Side chain changes in a nanobody against a bacterial DUF4926 domain-containing protein

Our target is a bacterial DUF4926 domain-containing protein, with this sequence: MLQVGTLIRVIYPEYAVGIYGELQAEEKSGRWIVKLLKNPLEDEDDNEPLLLSLEESDFEVASTAEE

Our starting nanobody, numbered straight along the chain, is this: EVQLVESGGGLVQPGGSLRLSCAASGFTINKRANIHWVRRAPGKGEELVARIDLIVGKTYYADSVKGRFTISADISKNTAYLQMNSLRVEDTAVYYCARSRINNIHFGNLDYINHWGQGTLVTVSS

In silico complex, binder last:
């Protein structure tokens, strides 16, 4: 079951494929706001973490071995 | 500091054209690639008019403007544009350039816009 804090790995969009993230919030549409653990865009002028709006088909649940 | 400065508004007759510009600073539009145009008509709420995602090369438009408006960008000038053709009286509004802090947002969702310009007025009147 998906919930806030669930660790995921991105499948889409292509620029973020393979990056791990955490679910931050569920949108009304059923999409999720995901905070990426790394910023693949390498924007030196912006220290904010990269946040994505993803559908469930855009990511897969990652291992929770780090818990 | 992120800033967005709109220009190019004015008075135009129905059927006319205008091009709006949105000069960005404090970020590179190519790397933060979700630039939005939003309009607010007198007595109306905000309407998302167009979005460009320069990372994936996609553009999105409200049904009310499809075929008449074109969003584009010149990365070398860090500037986005809205070309407005075949203008109608109902296009009269203050037009805002905006950036979201969340990428890959479903079109039409305004909840995550974190930076707004001050707006440029477009008046379409005969």
């Amino acid at each position: 079951m998906l919930q806030v804090g669930t660790l995921i790995r991105v499948i889409y969009p292509e620029y973020a494929v393979g990056i791990y993230g955490e679910l931050q919030a569920e949108e009304k549409s059923g999409r999720w706001i995901v905070k990426l653990l790394k910023n693949p865009l390498e924007d030196e002028d912006d220290n904010e973490p990269l946040l994505l709006s993803l559908e469930e088909s855009d990511f897969e649940v990652a291992s929770t071995a780090e818990e | 500091e992120v800033q967005l400065v709109e220009s190019g508004g004015g008075l135009v007759q129905p059927g006319g054209s205008l091009r709006l510009s949105c000069a960005a600073s404090g970020f590179t539009i190519n790397k933060r690639a979700n630039i939005h145009w939003v309009r607010r008509a007198p007595g109306k709420g905000e309407e998302l008019v167009a979005r460009i995602d320069l990372i994936v090369g996609k553009t999105y438009y409200a049904d009310s403007v499809k075929g008449r408006f074109t969003i584009s960008a010149d990365i070398s000038k860090n500037t986005a544009y809205l070309q407005m053709n075949s203008l109608r009286v109902e296009d009269t509004a203050v037009y805002y350039c905006a950036r979201s802090r969340i990428n890959n947002i479903h079109f039409g969702n305004l909840d995550y816009i974190n930076h707004w310009g001050q707006g440029t007025l477009v008046t379409v009147s005969s």

Every structure and outcome we discuss is a computed prediction, and none has been tested by experiment.

We begin by changing the binder from V to F at position 56 and N to L at position 104. As long as both are included, it is predicted to underperform the starting design, which remains our baseline. In that design, binder V56 rests against target Y15, while N104 hydrogen bonds to target R31 through its backbone and to the backbone of S53 through its side chain. Leucine cannot make that side chain bond, but the mutant has no reliable placement on the target, so we cannot tell which change matters.

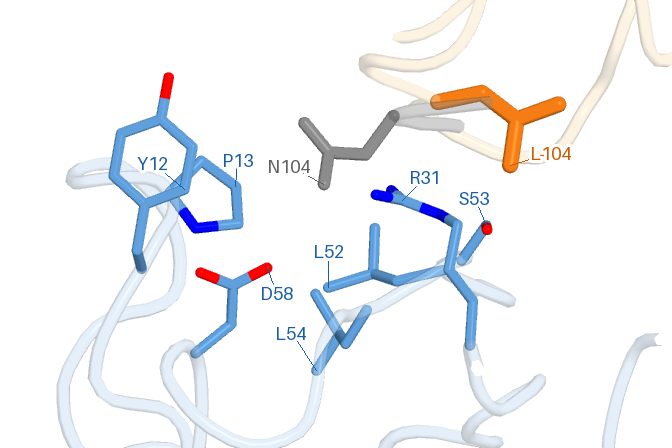
N to L at position 104, laid onto the earlier pose near target R31, L52 and S53, with the old side chain gray, the new one orange and the target blue. Each close-up shows one of several predicted models, with close polar atoms joined by dashes; a bond that most other predictions lack is treated as absent in the text.

Next is A to T at position 33, in CDR1. Predicted affinity improves, and this becomes the baseline. Neither residue keeps a steady contact with the target, so the effect is probably indirect, perhaps through loop shape. Elsewhere, binder N104 now meets target P13, and binder Y112 trades its packing against target I33 for a hydrogen bond to S53. Binder N109 loses its bond to target E27.

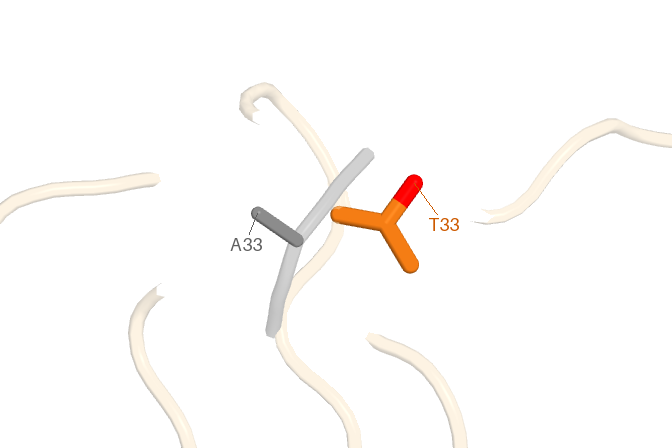
A to T at position 33, with the old binder laid onto the new pose and no target residue near enough to draw.

When introduced together, R to N at position 32 and Y to R at position 112 impair predicted binding, so we keep neither. Binder R32 forms a salt bridge with target D46 and a hydrogen bond to the backbone of E48, whereas the short, neutral asparagine only grazes E48 and L50. Binder R112 gains a salt bridge with target E27 but lacks the tyrosine's bond to S53. Apparently the new charge pair does not cover the losses.

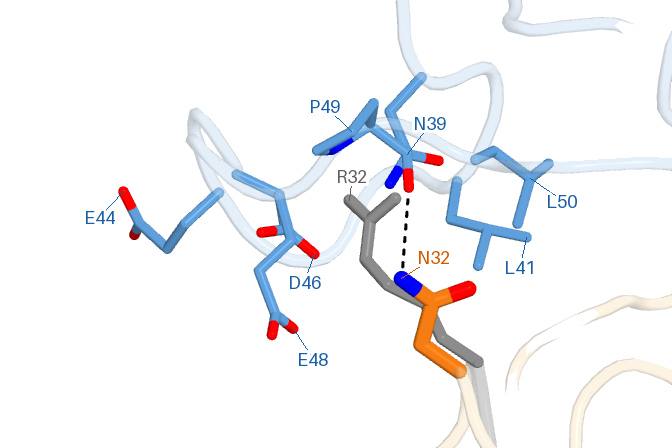
R to N at position 32, beside target D46, E48 and L50.

The mutant with K to Y at position 31 and R to H at position 32 is predicted to bind more weakly than the baseline. The binder's new tyrosine lies against target L41 and its histidine hydrogen bonds to N39, but the salt bridges to D43 and D46 are gone. This target loop is rich in acids, and it seems to prefer positively charged partners.

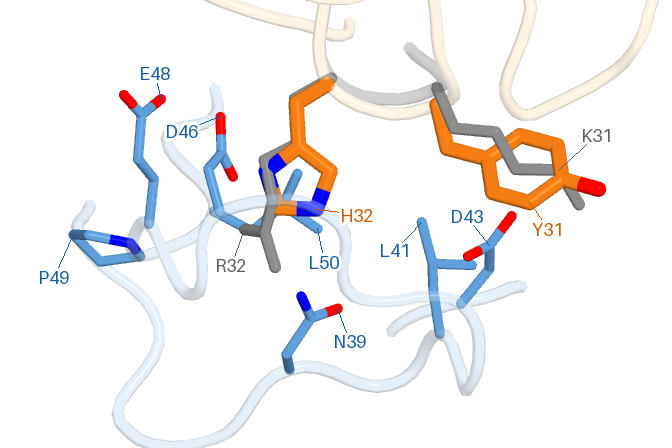
K to Y at position 31 and R to H at position 32, with target N39, L41, D43 and D46.

Now take R to K at position 32 and F to G at position 107. With both included, the binder is expected to outbind the baseline, and we carry both forward. Binder K32 keeps the positive charge and the bond to the backbone of target E48, and it leans on L41, although the D46 salt bridge is absent here. Binder K31 also gains contact with target E44, and binder Y112 with target I33. Position 107 has no steady contact before or after, and we cannot divide the credit.

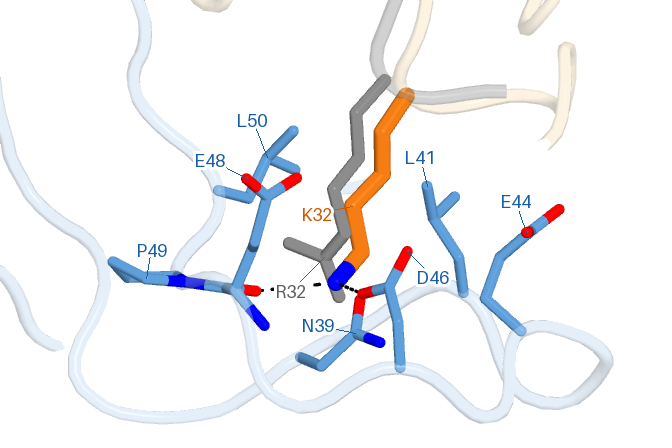
R to K at position 32, among target L41, D46 and E48.

For N to H at position 30 with Y to D at position 112, the affinity prediction is a steep decline from the baseline. Binder N30 hydrogen bonds to target E44, and binder Y112 bonds to target E27 and S53 while covering I33. The mutant cannot be placed with confidence, but aspartate would remove the ring and bring a negative charge toward target E27, a plausible source of trouble.

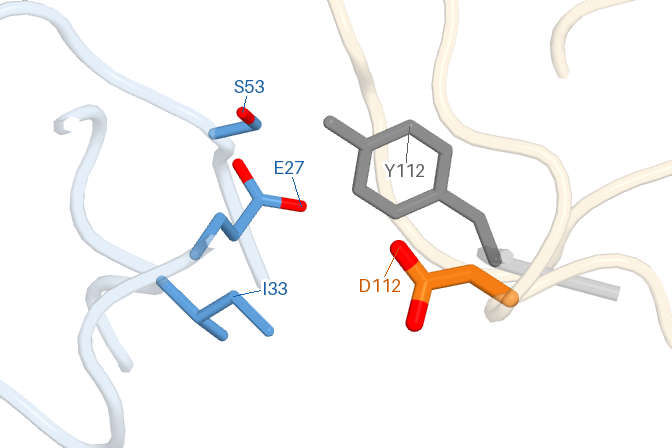
Y to D at position 112, with target E27, I33 and S53.

Introducing K to R at position 31 and I to F at position 102 severely impairs predicted binding. In the baseline, binder K31 pairs with target D43, and binder I102 nestles against the target's strand residues I33, L51, L52 and S53. Arginine preserves the charge, so we might suspect that the ring is too bulky for the isoleucine's place. With no trustworthy structure of the mutant complex, that remains a guess.

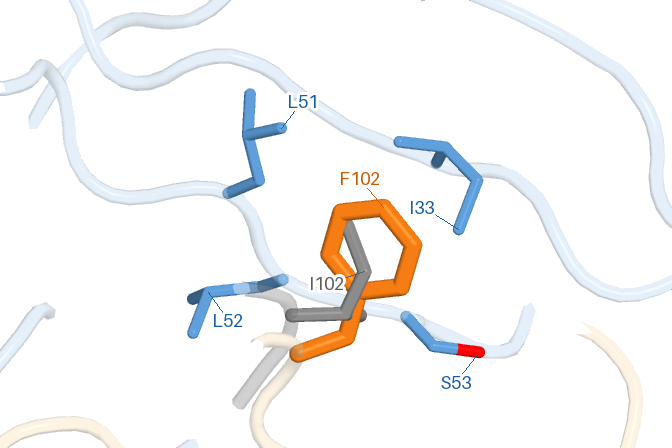
I to F at position 102, against target I33, L51, L52 and S53.

The mutant with R to K at position 101 and I to M at position 102 is modelled as a far weaker binder than the baseline. The salt bridge from binder position 101 moves from target E48 to D46, and binder N30 and K31 lose contacts with target E44. Methionine touches the same residues as isoleucine, so any cost there may lie in shape, a flexible chain replacing a compact, branched one.

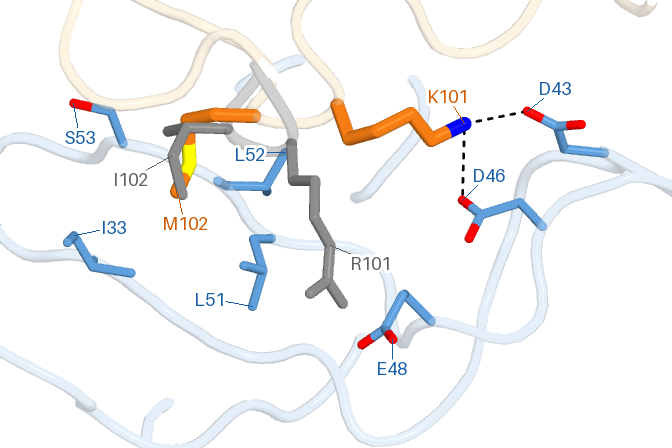
R to K at position 101 and I to M at position 102, with target I33, D46, E48 and L51.

Suppose we include I to F at position 55 and N to L at position 103. The binder is then predicted to fall far short of the baseline. Its F55 still touches target Y15 and L41. Its L103 keeps the contact with target L50 and the backbone bonds to L51 and S53, and adds L52. These local contacts do not explain the drop, though binder N30 and K31 again loosen their hold on target E44.

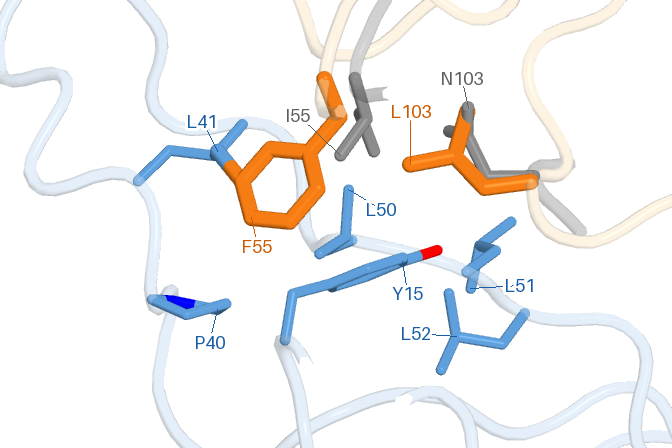
I to F at position 55 and N to L at position 103, near target Y15, L41, L50 and L52.

With N to H at position 30 and R to I at position 101, computed affinity declines from the baseline. Binder H30 loses the asparagine's hydrogen bond to target E44, and its neighbor K31 loses touch with E44 too. Binder I101 settles against target L51 but cannot replace the salt bridge to E48. A hydrophobic contact seems a poor exchange for these links to the acidic loop.

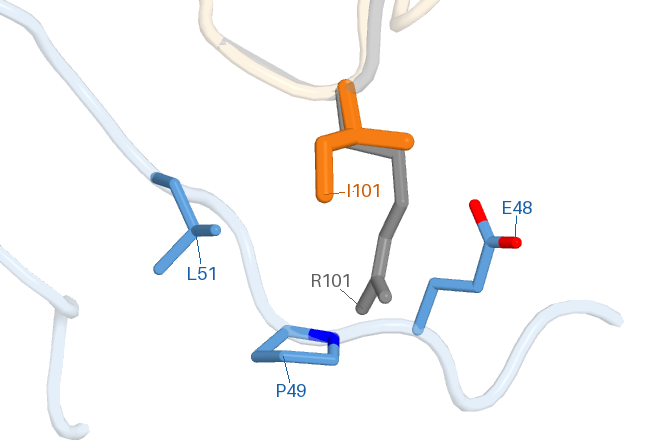
R to I at position 101, beside target E48, P49 and L51.

When we introduce K to I at position 31 and N to Y at position 103, predicted binding suffers greatly. Binder I31 makes no lasting contact, where lysine engages target D43 and E44. Binder Y103 retains the backbone bonds and the packing against target L50. Elsewhere, binder R101 gains packing against target E48, but binder N30, K32 and N104 lose contacts. The missing charge may be responsible, though we cannot clear the tyrosine.

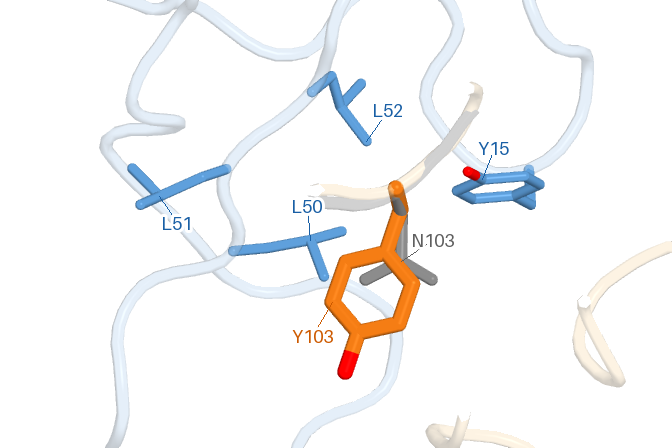
N to Y at position 103, with target Y15, L50, L51 and L52.

The mutant with N to R at position 30 and N to F at position 103 is predicted to be a stronger binder, and it becomes our baseline. Binder R30 forms salt bridges with target E44 and D46, where asparagine reaches only E44. Binder F103 keeps the backbone bonds to target L51 and S53 and offers L50 a hydrophobic ring. Together these appear to outweigh the contacts lost between binder K31 and target E44, and the hydrogen bond lost between binder Y112 and target S53.

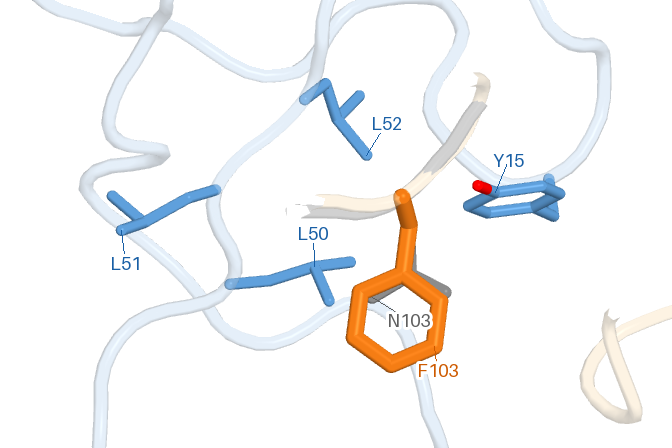
N to F at position 103, with target Y15, L50, L51 and L52.

Now consider F to N at position 103 alone. As long as this change is present, the binder is expected to underperform the baseline by a wide margin, so F103 stays. The position keeps the same target partners, yet binder R30 loses its salt bridges and K32 leaves target L41. We can infer that phenylalanine helps seat the binder so that CDR1 reaches the acidic loop.

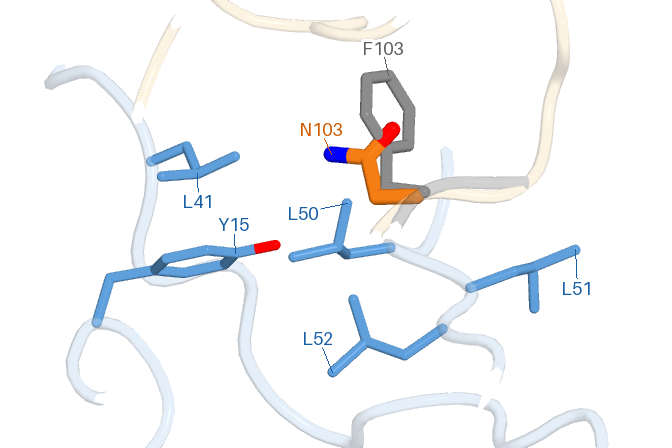
F to N at position 103, near target Y15, L41 and L50.

For V to L at position 56 with I to N at position 102, predicted affinity drops sharply from the baseline, and no dependable bound structure emerges. Leucine adds bulk where binder V56 meets target Y15. Asparagine puts a polar amide where binder I102 meets target I33, L51 and L52. Losing that hydrophobic fit is a likely cause, although the changes are not tested apart.

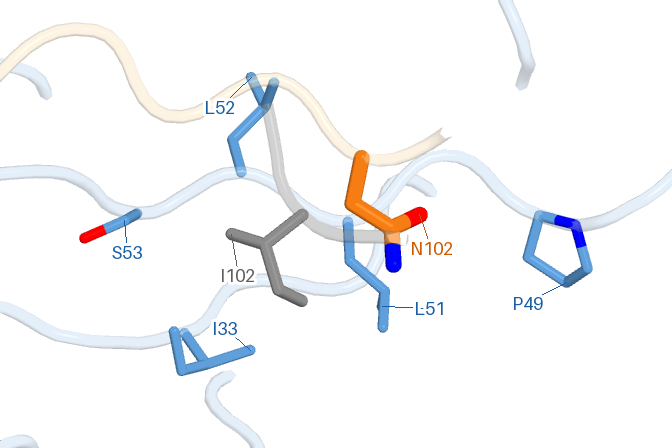
I to N at position 102, against target I33, L51, L52 and S53.

Put into this binder, N to E at position 104 and Y to D at position 112 greatly impair modelled binding. Binder E104 gains a salt bridge with target R31, but gives up the asparagine's hydrogen bonds and its packing against P13 and L52. Binder D112 loses the tyrosine's contacts with target E27 and I33. Both new acids sit close to E27, so repulsion probably adds to the cost.

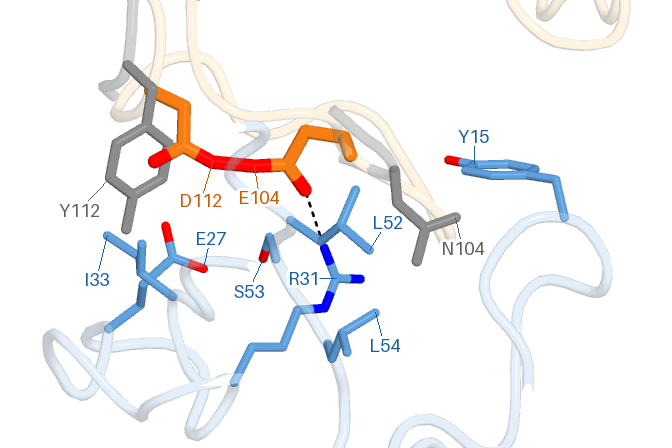
N to E at position 104 and Y to D at position 112, around target E27, R31, I33 and S53.

The mutant with only R to N at position 30 is predicted to be a weaker binder than the baseline. The salt bridges to target E44 and D46 vanish with nothing steady in their place, and binder K32 slips off target L50. This isolates a contribution from the arginine, most likely through its reach and charge.

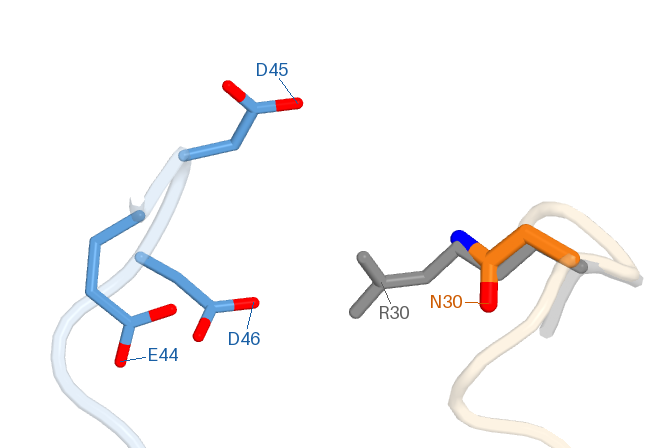
R to N at position 30, beside target E44, D45 and D46.

With R to N at position 30 and N to V at position 34 both included, the binder is predicted to trail far behind the baseline. The same contacts are lost as in the previous mutant, yet the fall is larger, which points to the valine. Binder position 34 has no steady target contact in either form, so the contacts offer no explanation. Perhaps N34 supports the binder's own loops.

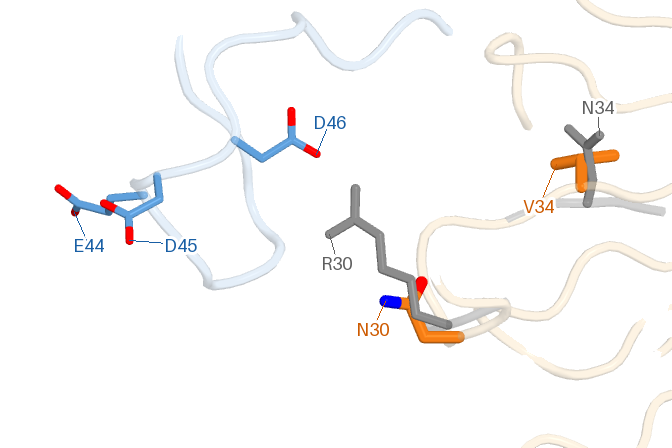
R to N at position 30 and N to V at position 34, with target E44, D45 and D46.

For R to N at position 101 with N to D at position 104, we see a large decline in predicted affinity, and the mutant's position on the target is uncertain. The first change removes the charge that pairs with target E48. The second replaces an amide that bonds to the backbone of target S53 with a carboxylate, which cannot donate a hydrogen bond. Both make the binder more negative, which probably suits this acidic surface poorly.

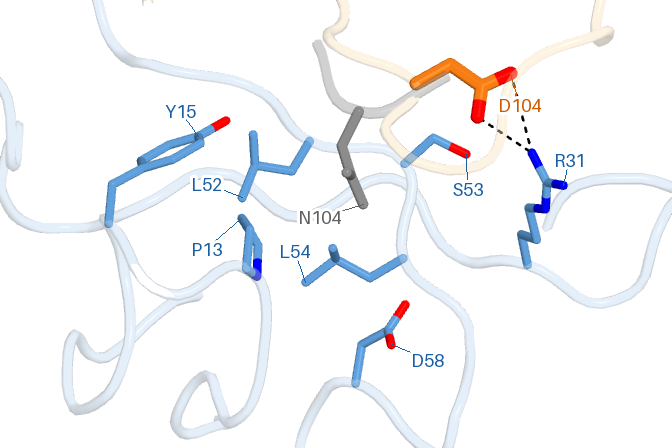
N to D at position 104, among target P13, R31, S53 and D58.

When introduced together, R to N at position 30 and H to R at position 106 impair predicted binding, and the baseline stands. Binder N30 only brushes target E44, without the arginine's salt bridges. Binder R106 lies against target R31 as the histidine does, gaining a salt bridge to E55 but bringing two positive charges together. The decline resembles that from position 30 alone, so we see no clear effect of position 106.

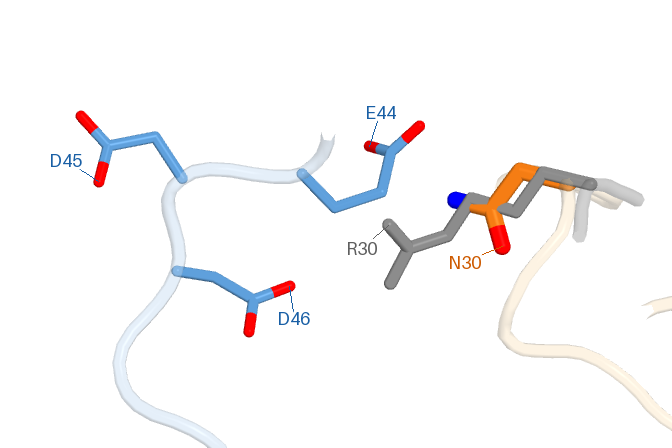
R to N at position 30, near target E44, D45 and D46.

The best design overall therefore carries N to R at position 30, R to K at position 32, A to T at position 33, N to F at position 103 and F to G at position 107. It is predicted to bind far better than the start, with moderate confidence in the modelled interface.

Here is its sequence: EVQLVESGGGLVQPGGSLRLSCAASGFTIRKKTNIHWVRRAPGKGEELVARIDLIVGKTYYADSVKGRFTISADISKNTAYLQMNSLRVEDTAVYYCARSRIFNIHGGNLDYINHWGQGTLVTVSS

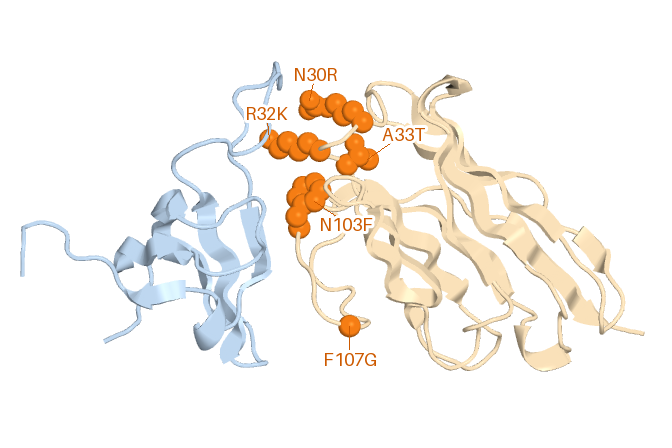
The whole final complex, with the target pale blue, the binder pale orange and the side chains that differ from the start as orange spheres.

So what does this target want? The predictions favor long, positive side chains facing its acidic loop. In the best design, binder R30 pairs with target E44 and D46, binder K32 with target D46, and binder R101 with target E48. They also favor a CDR3 that bonds backbone to backbone with target L51 and S53, with a branched hydrophobic isoleucine at binder position 102 and a phenylalanine at 103 against target L50.

Around that core, the favored binder keeps a neutral amide at 104 for the backbone of target S53, a tyrosine at 112 for target E27 and I33, and modest aliphatic side chains at 55 and 56 for target Y15. Threonine at 33 and asparagine at 34 seem to help indirectly. The evidence is clearest for binder R30, T33 and F103, each tested by a single change, while the rest comes from pairs. The predictions argue against removing positive charge opposite the acidic loop, placing acids at binder positions 104 or 112, and replacing I102, even with another hydrophobic residue.